# Reading side-chain substitutions in a minibinder for a primase/helicase domain

The target is an Escherichia coli protein containing a bacteriophage T7-like Gp4 DNA primase/helicase N-terminal domain.

Target sequence: MHTKTNTTHARSYILAVVKAAEGQWPLILPRLVIDVPPVGQGGPCPACGGDDRFTFDDKEGRGTFICRKCPDETDAYYQAGDGLELVRRVASVRFGSPVSTYQAARLVGNVLGIVEATPTQGAI

The binder is a helical protein of 68 residues.

Starting design: QYRYDNERNYRFFASLFPGNERRLRAFMAAVRERARAQGIPDSISDEELFARFPAEALELYEAFLAAQ

The predicted pose of the binder on its target:
């Protein structure tokens, strides 16, 4: 249990954005200047730049991908992810510092036009 | 081949302010102020500025979102 982040707002917003993004990832990603190959085709990874190591398969409209070159940290969670994770990785590269899942959700929410209520401690 | 060219970096940051040119310009001005404090000259282009983004750029972006 991690008690340092008691932000129901952040979790609720992330879930709302992921739900709204379902089926929309091929439209969202270009709006953020994140280039992916056509579904099912290999190509360069938009995060690491690896040639022909990246596949965007968009399973169930969730923006899923795999990159076989992205990093050597651990294969379990660095090789694959959903569309929100892809945005988080690319944004981390662009900002030159780690981007959180919540921050990535705000980027996607801006693209989708989902107005975020002003977060407050204890907002429900 | 290289998707990180300066023009694409600029377009990415511009895409963070969809339909809000006033806020994009305000954000760019704030980035320039932080860049000056870190020794990055005003003479570099906007595209190169974003390639050398100030260390606090993410916090600055979040502050701009919250100020709406």
């Amino acid at each position: 249990m991690h008690t340092k982040t008691n932000t129901t707002h952040a979790r609720s917003y992330i879930l709302a954005v992921v739900k709204a993004a379902e089926g929309q990832w091929p439209l969202i990603l270009p709006r953020l200047v994140i280039d992916v190959p056509p579904v099912g085709q290999g190509g360069p990874c938009p995060a690491c730049g690896g040639d022909d190591r990246f596949t965007f398969d968009d399973k169930e409209g969730r923006g899923t991908f795999i990159c076989r070159k992205c990093p050597d940290e651990t294969d379990a969670y660095y090789q694959a992810g959903d569309g929100l994770e892809l945005v988080r990785r690319v944004a981390s590269v662009r900002f030159g510092s780690p981007v959180s899942t919540y921050q990535a959700a705000r980027l996607v929410g801006n693209v989708l036009g989902i107005v975020e209520a002003t977060p407050t401690q204890g907002a429900i | 081949q290289y998707r990180y060219d300066n023009e694409r970096n600029y377009r990415f940051f511009a895409s963070l302010f969809p339909g809000n040119e006033r806020r994009l310009r305000a954000f760019m001005a704030a980035v320039r102020e932080r860049a000056r404090a870190q020794g990055i000259p005003d003479s570099i282009s906007d595209e190169e500025l974003f390639a050398r983004f100030p260390a606090e750029a993410l916090e600055l972006y979040e502050a701009f979102l919250a100020a709406q």

Its site includes the target's hydrophobic Val33, Phe95, Val99 and Leu107, along with charged Asp35, Arg94 and Arg106. All structures and binding effects here are computed, not measured.

Each variant is built on, and compared with, the current lead, meaning the best design so far. Substitutions are always in the binder, and the residues they touch are the target's.

## Arg8Lys/Leu16Met/Tyr61Glu

Binder Arg8 touches target Val33 and forms a salt bridge with Asp35. Leu16 lies against Phe95 and Leu107, and Tyr61 against Leu107. What is the expected binding outcome of Arg8Lys/Leu16Met/Tyr61Glu?

Prediction: Probably much diminished binding. No reliable bound arrangement emerges. A carboxylate beside Leu107 may be costly, though the three effects cannot be separated.

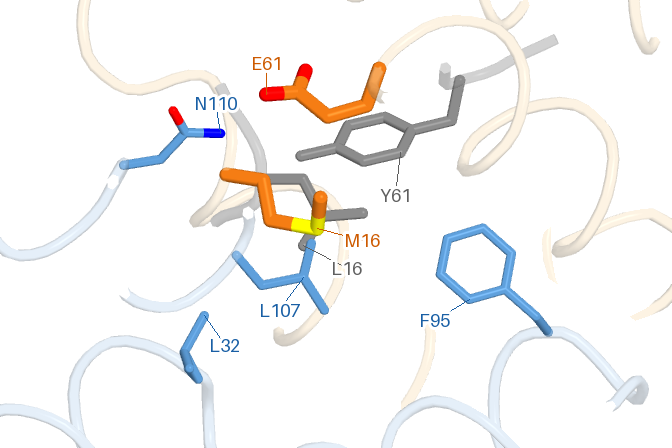
Leu16Met and Tyr61Glu overlaid on the earlier pose near target Phe95 and Leu107, with old side chains gray, new ones orange and target residues blue. Here and below, any dashes link polar atoms that lie close in one sampled model; the discussion ignores those that don't recur across predictions.

## Ser15Phe/Ala26Arg/Leu58Phe

Ser15 grazes target Arg31, Leu32 and Val33, Ala26 has no consistent partner, and Leu58 rests on Phe95, Val99 and Gln103. Would one anticipate this variant to bind less well than the current lead?

Prediction: Yes, far weaker binding is anticipated. Its placement is uncertain. One possibility is that a ring cannot fit where the small serine sits.

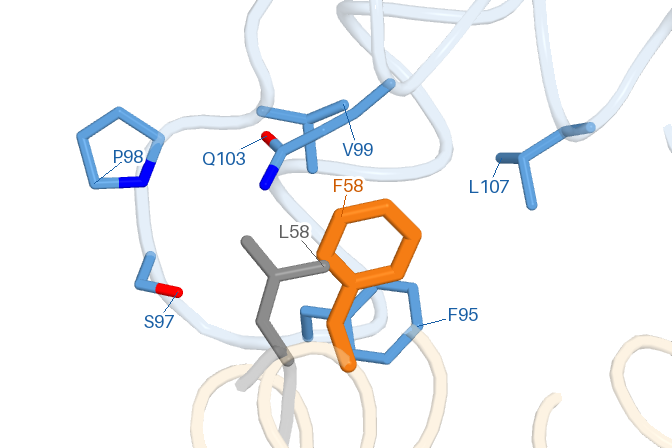
Leu58Phe overlaid on the earlier pose near target Phe95, Val99 and Gln103.

## Arg3Gln/Leu16Gln/Glu62Met

Arg3 has no regular contact, and Leu16 covers target Phe95 and Leu107. Glu62 touches Gln103 and pairs with Arg106. What is the binding consequence of these substitutions?

Prediction: Reduced binding, without a dependable docking position. Glutamine brings polarity to a hydrophobic patch and methionine cannot form a salt bridge, so either could contribute.

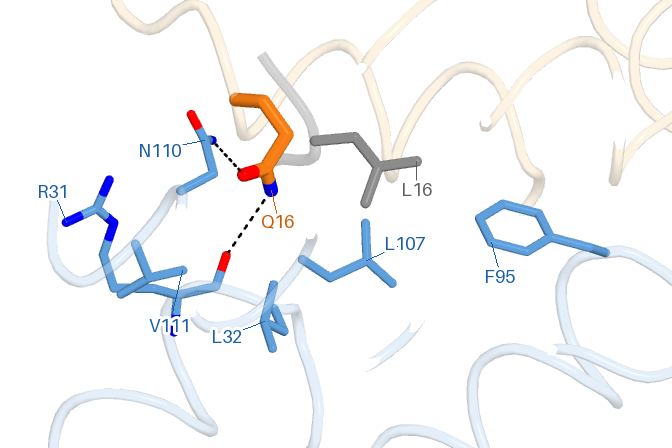
Leu16Gln beside target Phe95, Leu107 and Asn110.

## Asn9Phe/Ser15Ala/Leu16Phe

Asn9 hydrogen-bonds to target Arg94, Ser15 brushes Arg31 through Val33, and Leu16 meets Phe95 and Leu107. How would this trio change engagement with the target?

Prediction: It greatly weakens engagement, leaving the complex poorly defined. Losing two polar groups and adding two rings on the first helix may both matter.

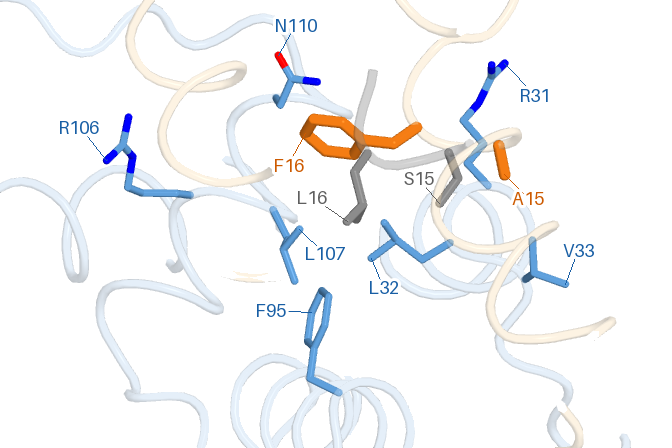
Leu16Phe and Ser15Ala near target Arg31, Leu32, Phe95 and Leu107.

## Glu62Gln

Glu62, on the fourth helix, touches target Gln103 and forms a salt bridge with Arg106. Suppose its neutral amide counterpart is swapped in. Would that be an upgrade?

Prediction: No, a downgrade, with no trustworthy bound structure. Shape changes little, which suggests that this design depends on a negative charge near Arg106.

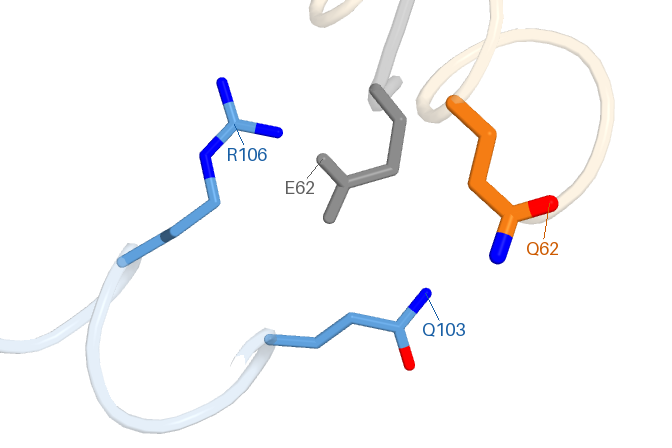
Glu62Gln beside target Gln103 and Arg106.

## Leu16Phe/Glu62Arg

Leu16 contacts target Phe95 and Leu107, while Glu62 contacts Gln103 and Arg106. Is Leu16Phe/Glu62Arg worse at binding than the current lead?

Prediction: Yes, much worse. The binder finds no convincing position. Arginine would replace attraction to Arg106 with repulsion, and the ring at 16 may add crowding.

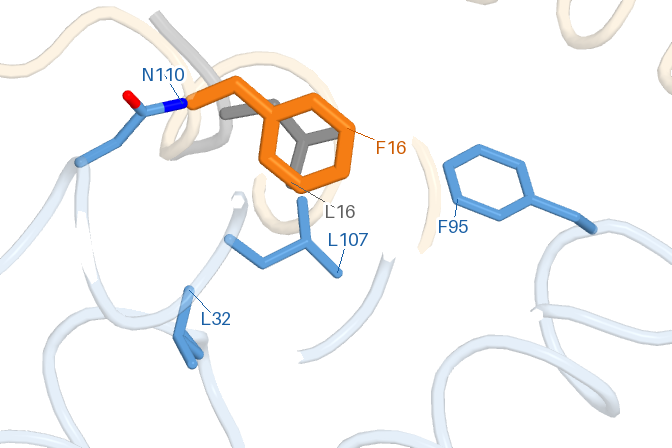
Leu16Phe near target Leu32, Phe95, Leu107 and Asn110.

## Tyr4Glu/Ser15Phe

Tyr4 hydrogen-bonds to the backbone of target Pro46 and leans on Val93 and Arg94. Ser15 lightly touches Arg31 through Val33. What binding outcome is expected from this pair?

Prediction: Probably sharply diminished binding, with no credible arrangement. Tyrosine's contacts are given up, but Ser15Phe recurs from an earlier loss, making bulk at 15 a suspect.

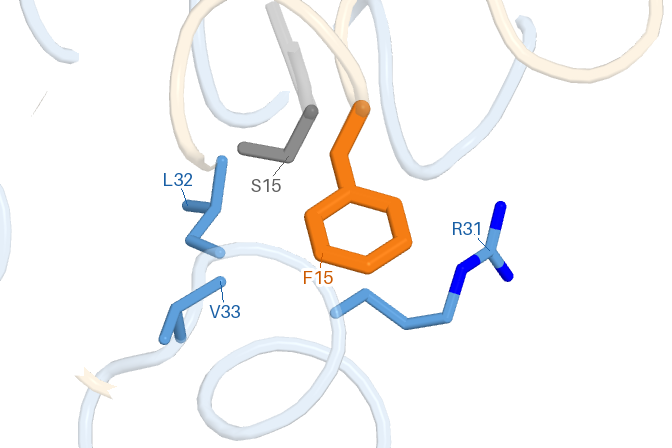
Ser15Phe overlaid on the earlier pose near target Arg31, Leu32 and Val33.

## Ala66Asp

Ala66, near the binder's C terminus, only just reaches target Arg106. Would one anticipate Ala66Asp to bind less well than the current lead?

Prediction: No, one would anticipate better binding. Asp66 forms a salt bridge with Arg106, joining Glu62 from one helical turn away, and this likely explains the gain. Binder Arg8 also settles against target Arg94 despite their like charges. This variant becomes the current lead.

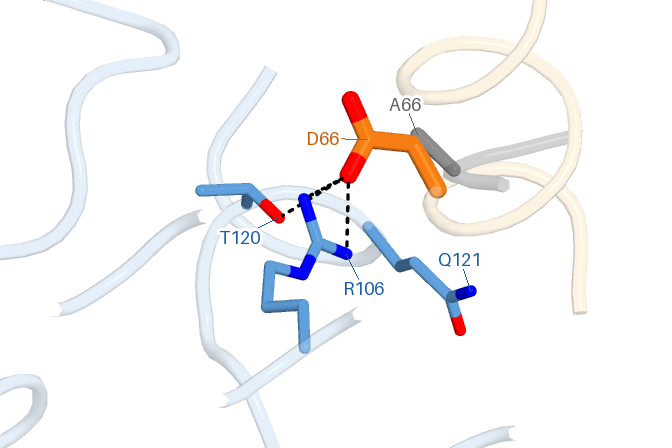
Ala66Asp near target Arg106, Thr120 and Gln121.

## Arg8Tyr/Arg11Asn/Ala57Ser

Arg8 touches target Val33 and Arg94 and pairs with Asp35. Arg11 rests on Val33, and Ala57 on Phe95. What do these substitutions mean for binding?

Prediction: Greatly reduced binding, and the docking is unresolved. Plausible costs include the lost Asp35 salt bridge, less cover for Val33 and a hydroxyl beside Phe95.

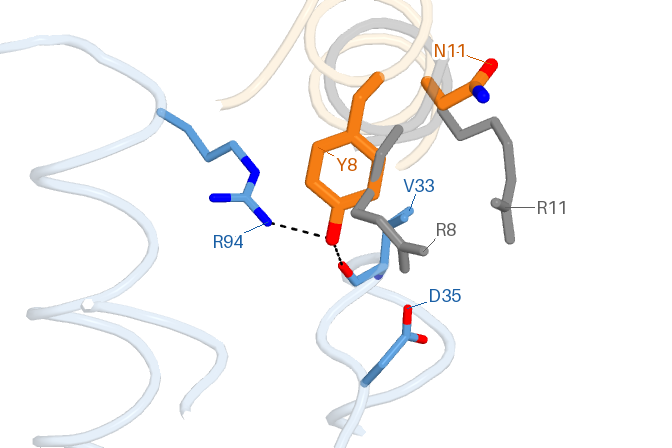
Arg8Tyr and Arg11Asn near target Val33, Asp35 and Arg94.

## Pro18Gly/Leu58Phe/Glu62Gln

Pro18, in a loop, skims target Asn110. Leu58 now touches Phe95, while Glu62 touches Gln103 and pairs with Arg106. How would this combination change engagement?

Prediction: It greatly strengthens engagement. Phe58 spans Phe95, Val99 and Gln103, Gln62 hydrogen-bonds to Gln103, and Gly18 has no lasting contact. Binder Phe50 also joins the packing around Phe95.

Fuller hydrophobic coverage may help, though no substitution can take sole credit. Glu62Gln is unfavorable alone in the starting design, but here Asp66 can pair with Arg106, perhaps freeing position 62 for another role. All three are carried forward.

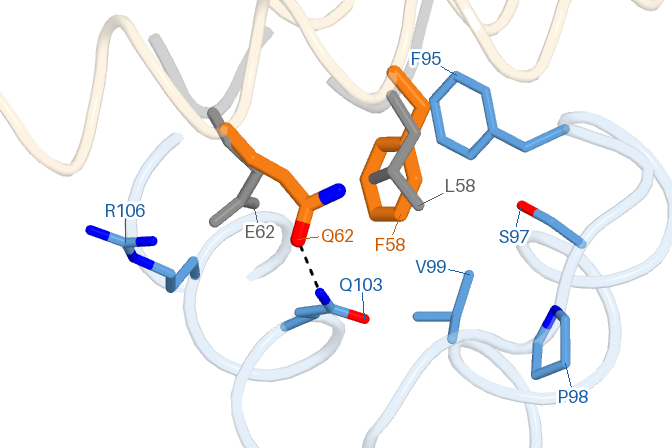
Leu58Phe and Glu62Gln near target Phe95, Val99, Gln103 and Arg106.

## Ala26Arg/Phe27Leu

Ala26 and Phe27 sit on the second helix, and neither consistently touches the target. Would swapping in Ala26Arg/Phe27Leu be an upgrade for binding?

Prediction: Yes, an upgrade. Neither new residue has a regular target partner, so contacts do not explain the result. Both substitutions enter the current lead.

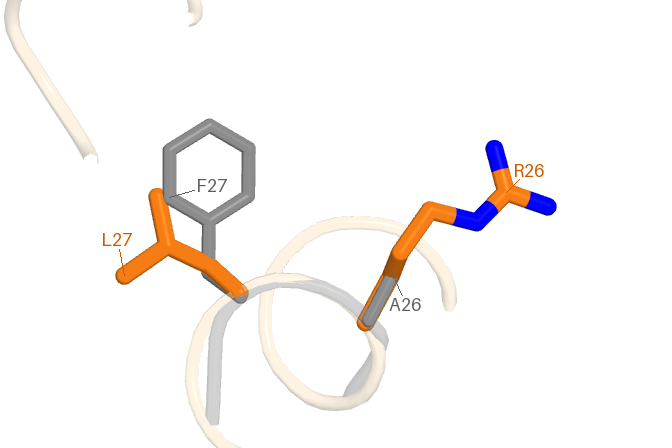
Ala26Arg and Phe27Leu, with no target residue close enough to draw.

## Ser15Phe/Ile44Leu

Ser15 now hydrogen-bonds to the backbone of target Arg31. Ile44, in a loop, makes no persistent contact. Is this variant worse at binding than the current lead?

Prediction: Yes, far worse, with no well-supported binding position. Phenylalanine cannot keep that hydrogen bond and may be too large. Ser15Phe never appears alone, but every variant carrying it fares poorly.

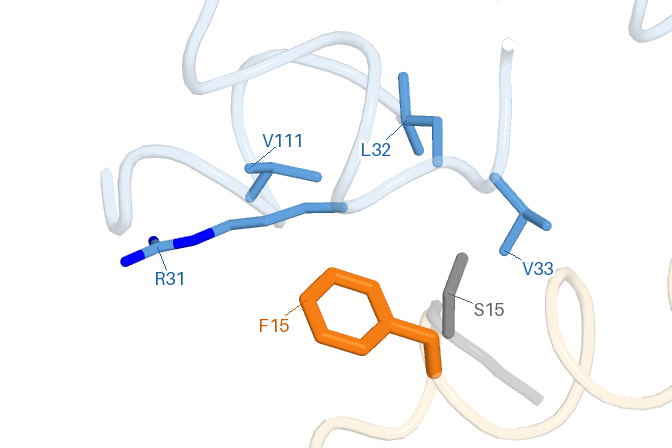
Ser15Phe beside target Arg31, Leu32 and Val33.

## Arg3Gln/Leu16His

Arg3 has no regular partner. Leu16 lies against target Leu107, and its backbone hydrogen-bonds to Asn110. What is the expected outcome of Arg3Gln/Leu16His?

Prediction: Probably much diminished binding. The bound geometry is uncertain. A polar ring is likely a poor neighbor for Leu107, consistent with losses in the other variants that replace Leu16.

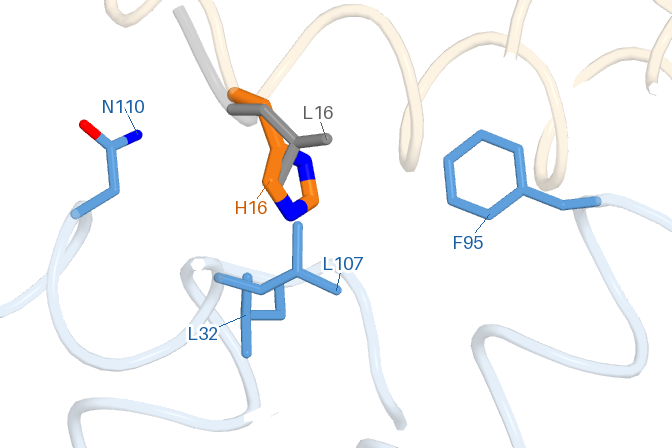
Leu16His near target Phe95, Leu107 and Asn110.

## Phe50Val/Ala55Arg

Phe50, on the third helix, presses against target Phe95, and Ala55 makes a backbone-to-backbone hydrogen bond with the same residue. Would one anticipate weaker binding from this variant?

Prediction: Yes, much weaker binding is anticipated. Arg55 keeps the backbone bond, but Val50 loses steady contact, and binder Asn9 loses both its hydrogen bond and its packing with Arg94. The shorter valine may leave Phe95 less enclosed, although arginine could also disturb the fit.

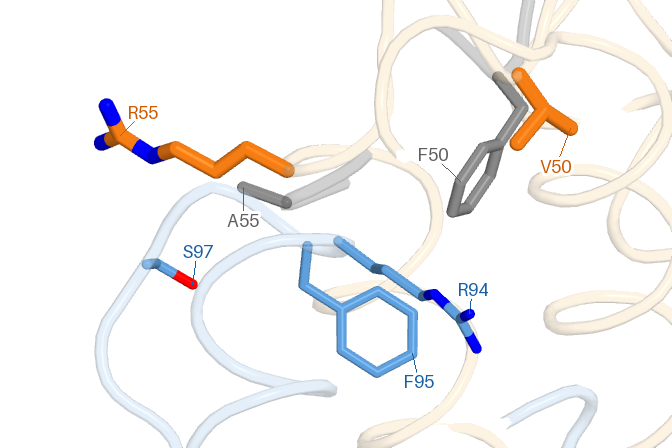
Ala55Arg and Phe50Val near target Arg94, Phe95 and Ser97.

## Arg8His/Phe12Tyr/Phe58Ile

Arg8 pairs with target Asp35 and lies near Arg94. Phe12 nestles among Leu32, Ala91, Arg94 and Phe95, while Phe58 covers Phe95, Val99 and Gln103. What is the consequence for binding?

Prediction: Greatly reduced binding, without a reliable complex. Tyrosine may force a hydroxyl into a snug, largely nonpolar space, while the other substitutions give up a dependable positive charge and a broad ring.

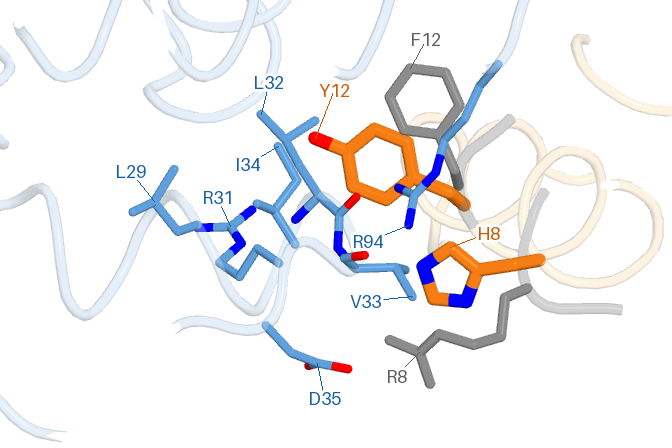
Phe12Tyr and Arg8His overlaid on the earlier pose near target Leu32, Asp35 and Arg94.

## Arg3Met/Leu65Asn

Arg3 lacks a consistent contact, and Leu65 lies against target Arg106. How would Arg3Met/Leu65Asn change engagement?

Prediction: It weakens engagement. Met3 reaches target Gly49, but Asn65 hardly meets Arg106. Leucine's packing against that long side chain is probably worth more than the new contact.

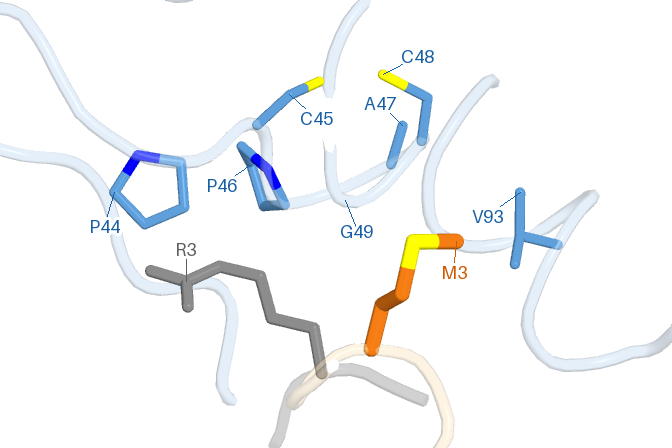
Arg3Met near target Pro46, Gly49 and Val93.

## Tyr2Ser/Tyr4Glu

In the current lead, neither N-terminal tyrosine keeps a steady hold on the target. Suppose Tyr2Ser/Tyr4Glu is swapped in. Would that be an upgrade?

Prediction: Yes, an upgrade. Ser2 and Glu4 also lack regular partners, so the interface offers no explanation. Unlike in the starting design, Tyr4 here has no stable contacts to lose. This variant becomes the current lead.

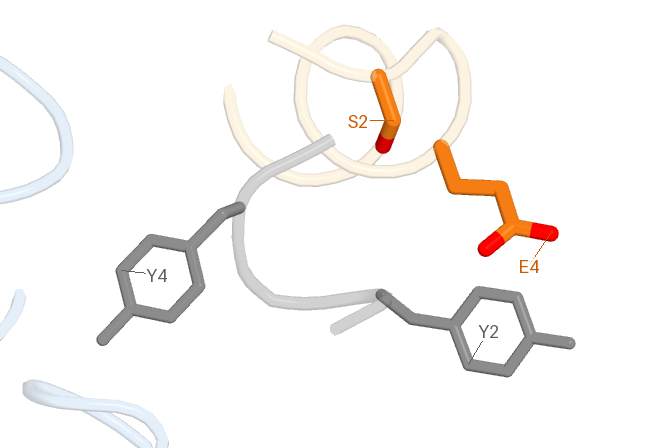
Tyr4Glu and Tyr2Ser, with the old binder overlaid on the new pose and no target residue close enough to draw.

## Phe12Tyr/Ala55Ile/Phe58Asn

Phe12 contacts target Leu32, Ala91, Arg94 and Phe95. Ala55 bonds to the Phe95 backbone, and Phe58 covers Phe95, Val99 and Gln103. Is this variant worse at binding than the current lead?

Prediction: Yes, much worse, and no convincing docking remains. All three substitutions border Phe95, where added polarity and a branched side chain could each upset the packing.

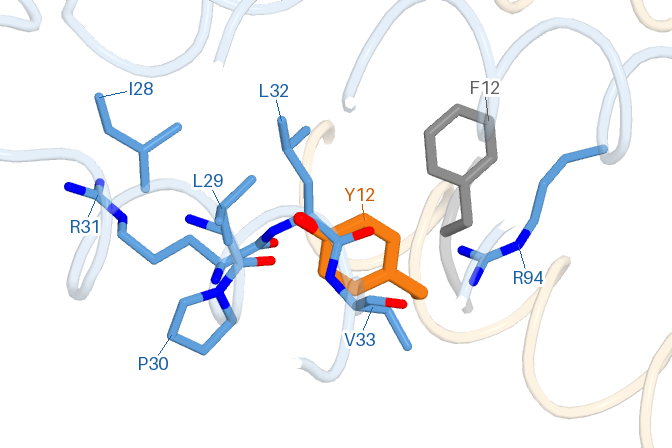
Phe12Tyr overlaid on the earlier pose near target Leu32, Val33 and Arg94.

## Phe13Trp

Phe13, on the first helix, rests against target Phe95. What is the expected binding outcome of Phe13Trp?

Prediction: Probably greatly diminished binding. Trp13 still touches Phe95, but packing disappears between binder Asn9 and target Arg94, between Phe12 and Ala91, and between Phe50 and Phe95. The larger ring seems to push its neighbors out of place.

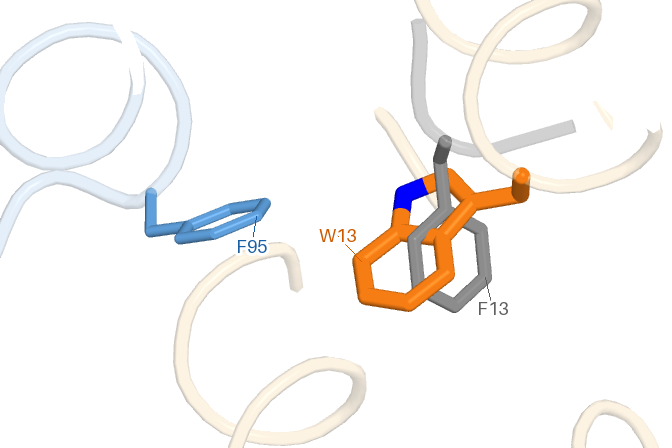
Phe13Trp beside target Phe95.

## The resulting design and what the target wants

The best design carries Tyr2Ser/Tyr4Glu/Pro18Gly/Ala26Arg/Phe27Leu/Leu58Phe/Glu62Gln/Ala66Asp. It is predicted to bind far better than the starting design, with a confidently modelled interface.

Final sequence: QSREDNERNYRFFASLFGGNERRLRRLMAAVRERARAQGIPDSISDEELFARFPAEAFELYQAFLDAQ

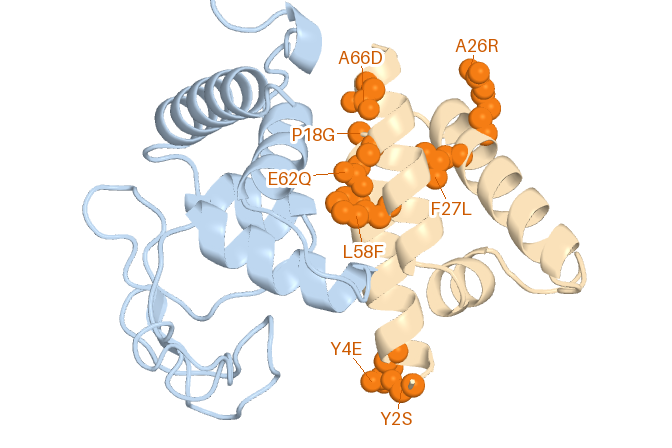
The whole final complex, with the target pale blue, the binder pale orange and side chains that differ from the start as orange spheres.

The predictions favor a closely fitted hydrophobic cluster around target Phe95, built from binder phenylalanines at 12, 13, 50 and 58, together with Pro54 and a backbone hydrogen bond from Ala55. Beside it, binder Leu16 and Tyr61 cover target Leu107 and hydrogen-bond to Asn110.

Around this cluster, they favor small polar side chains at binder positions 9 and 15, where asparagine bonds to target Arg94 and serine to the Arg31 backbone. Binder Arg8 and Arg11 lie against target Arg94 and Val33. Target Arg106 suits a nearby acid, supplied by Asp66, plus packing from Leu65. With that acid present, binder Gln62 can serve target Gln103.

The clearest things to avoid are tryptophan at binder position 13 and leaving target Arg106 without an acidic partner. On evidence from combined substitutions, the predictions also disfavor bulk at 15, replacing Leu16, tyrosine at 12, and smaller or polar side chains at 50, 58 and 65.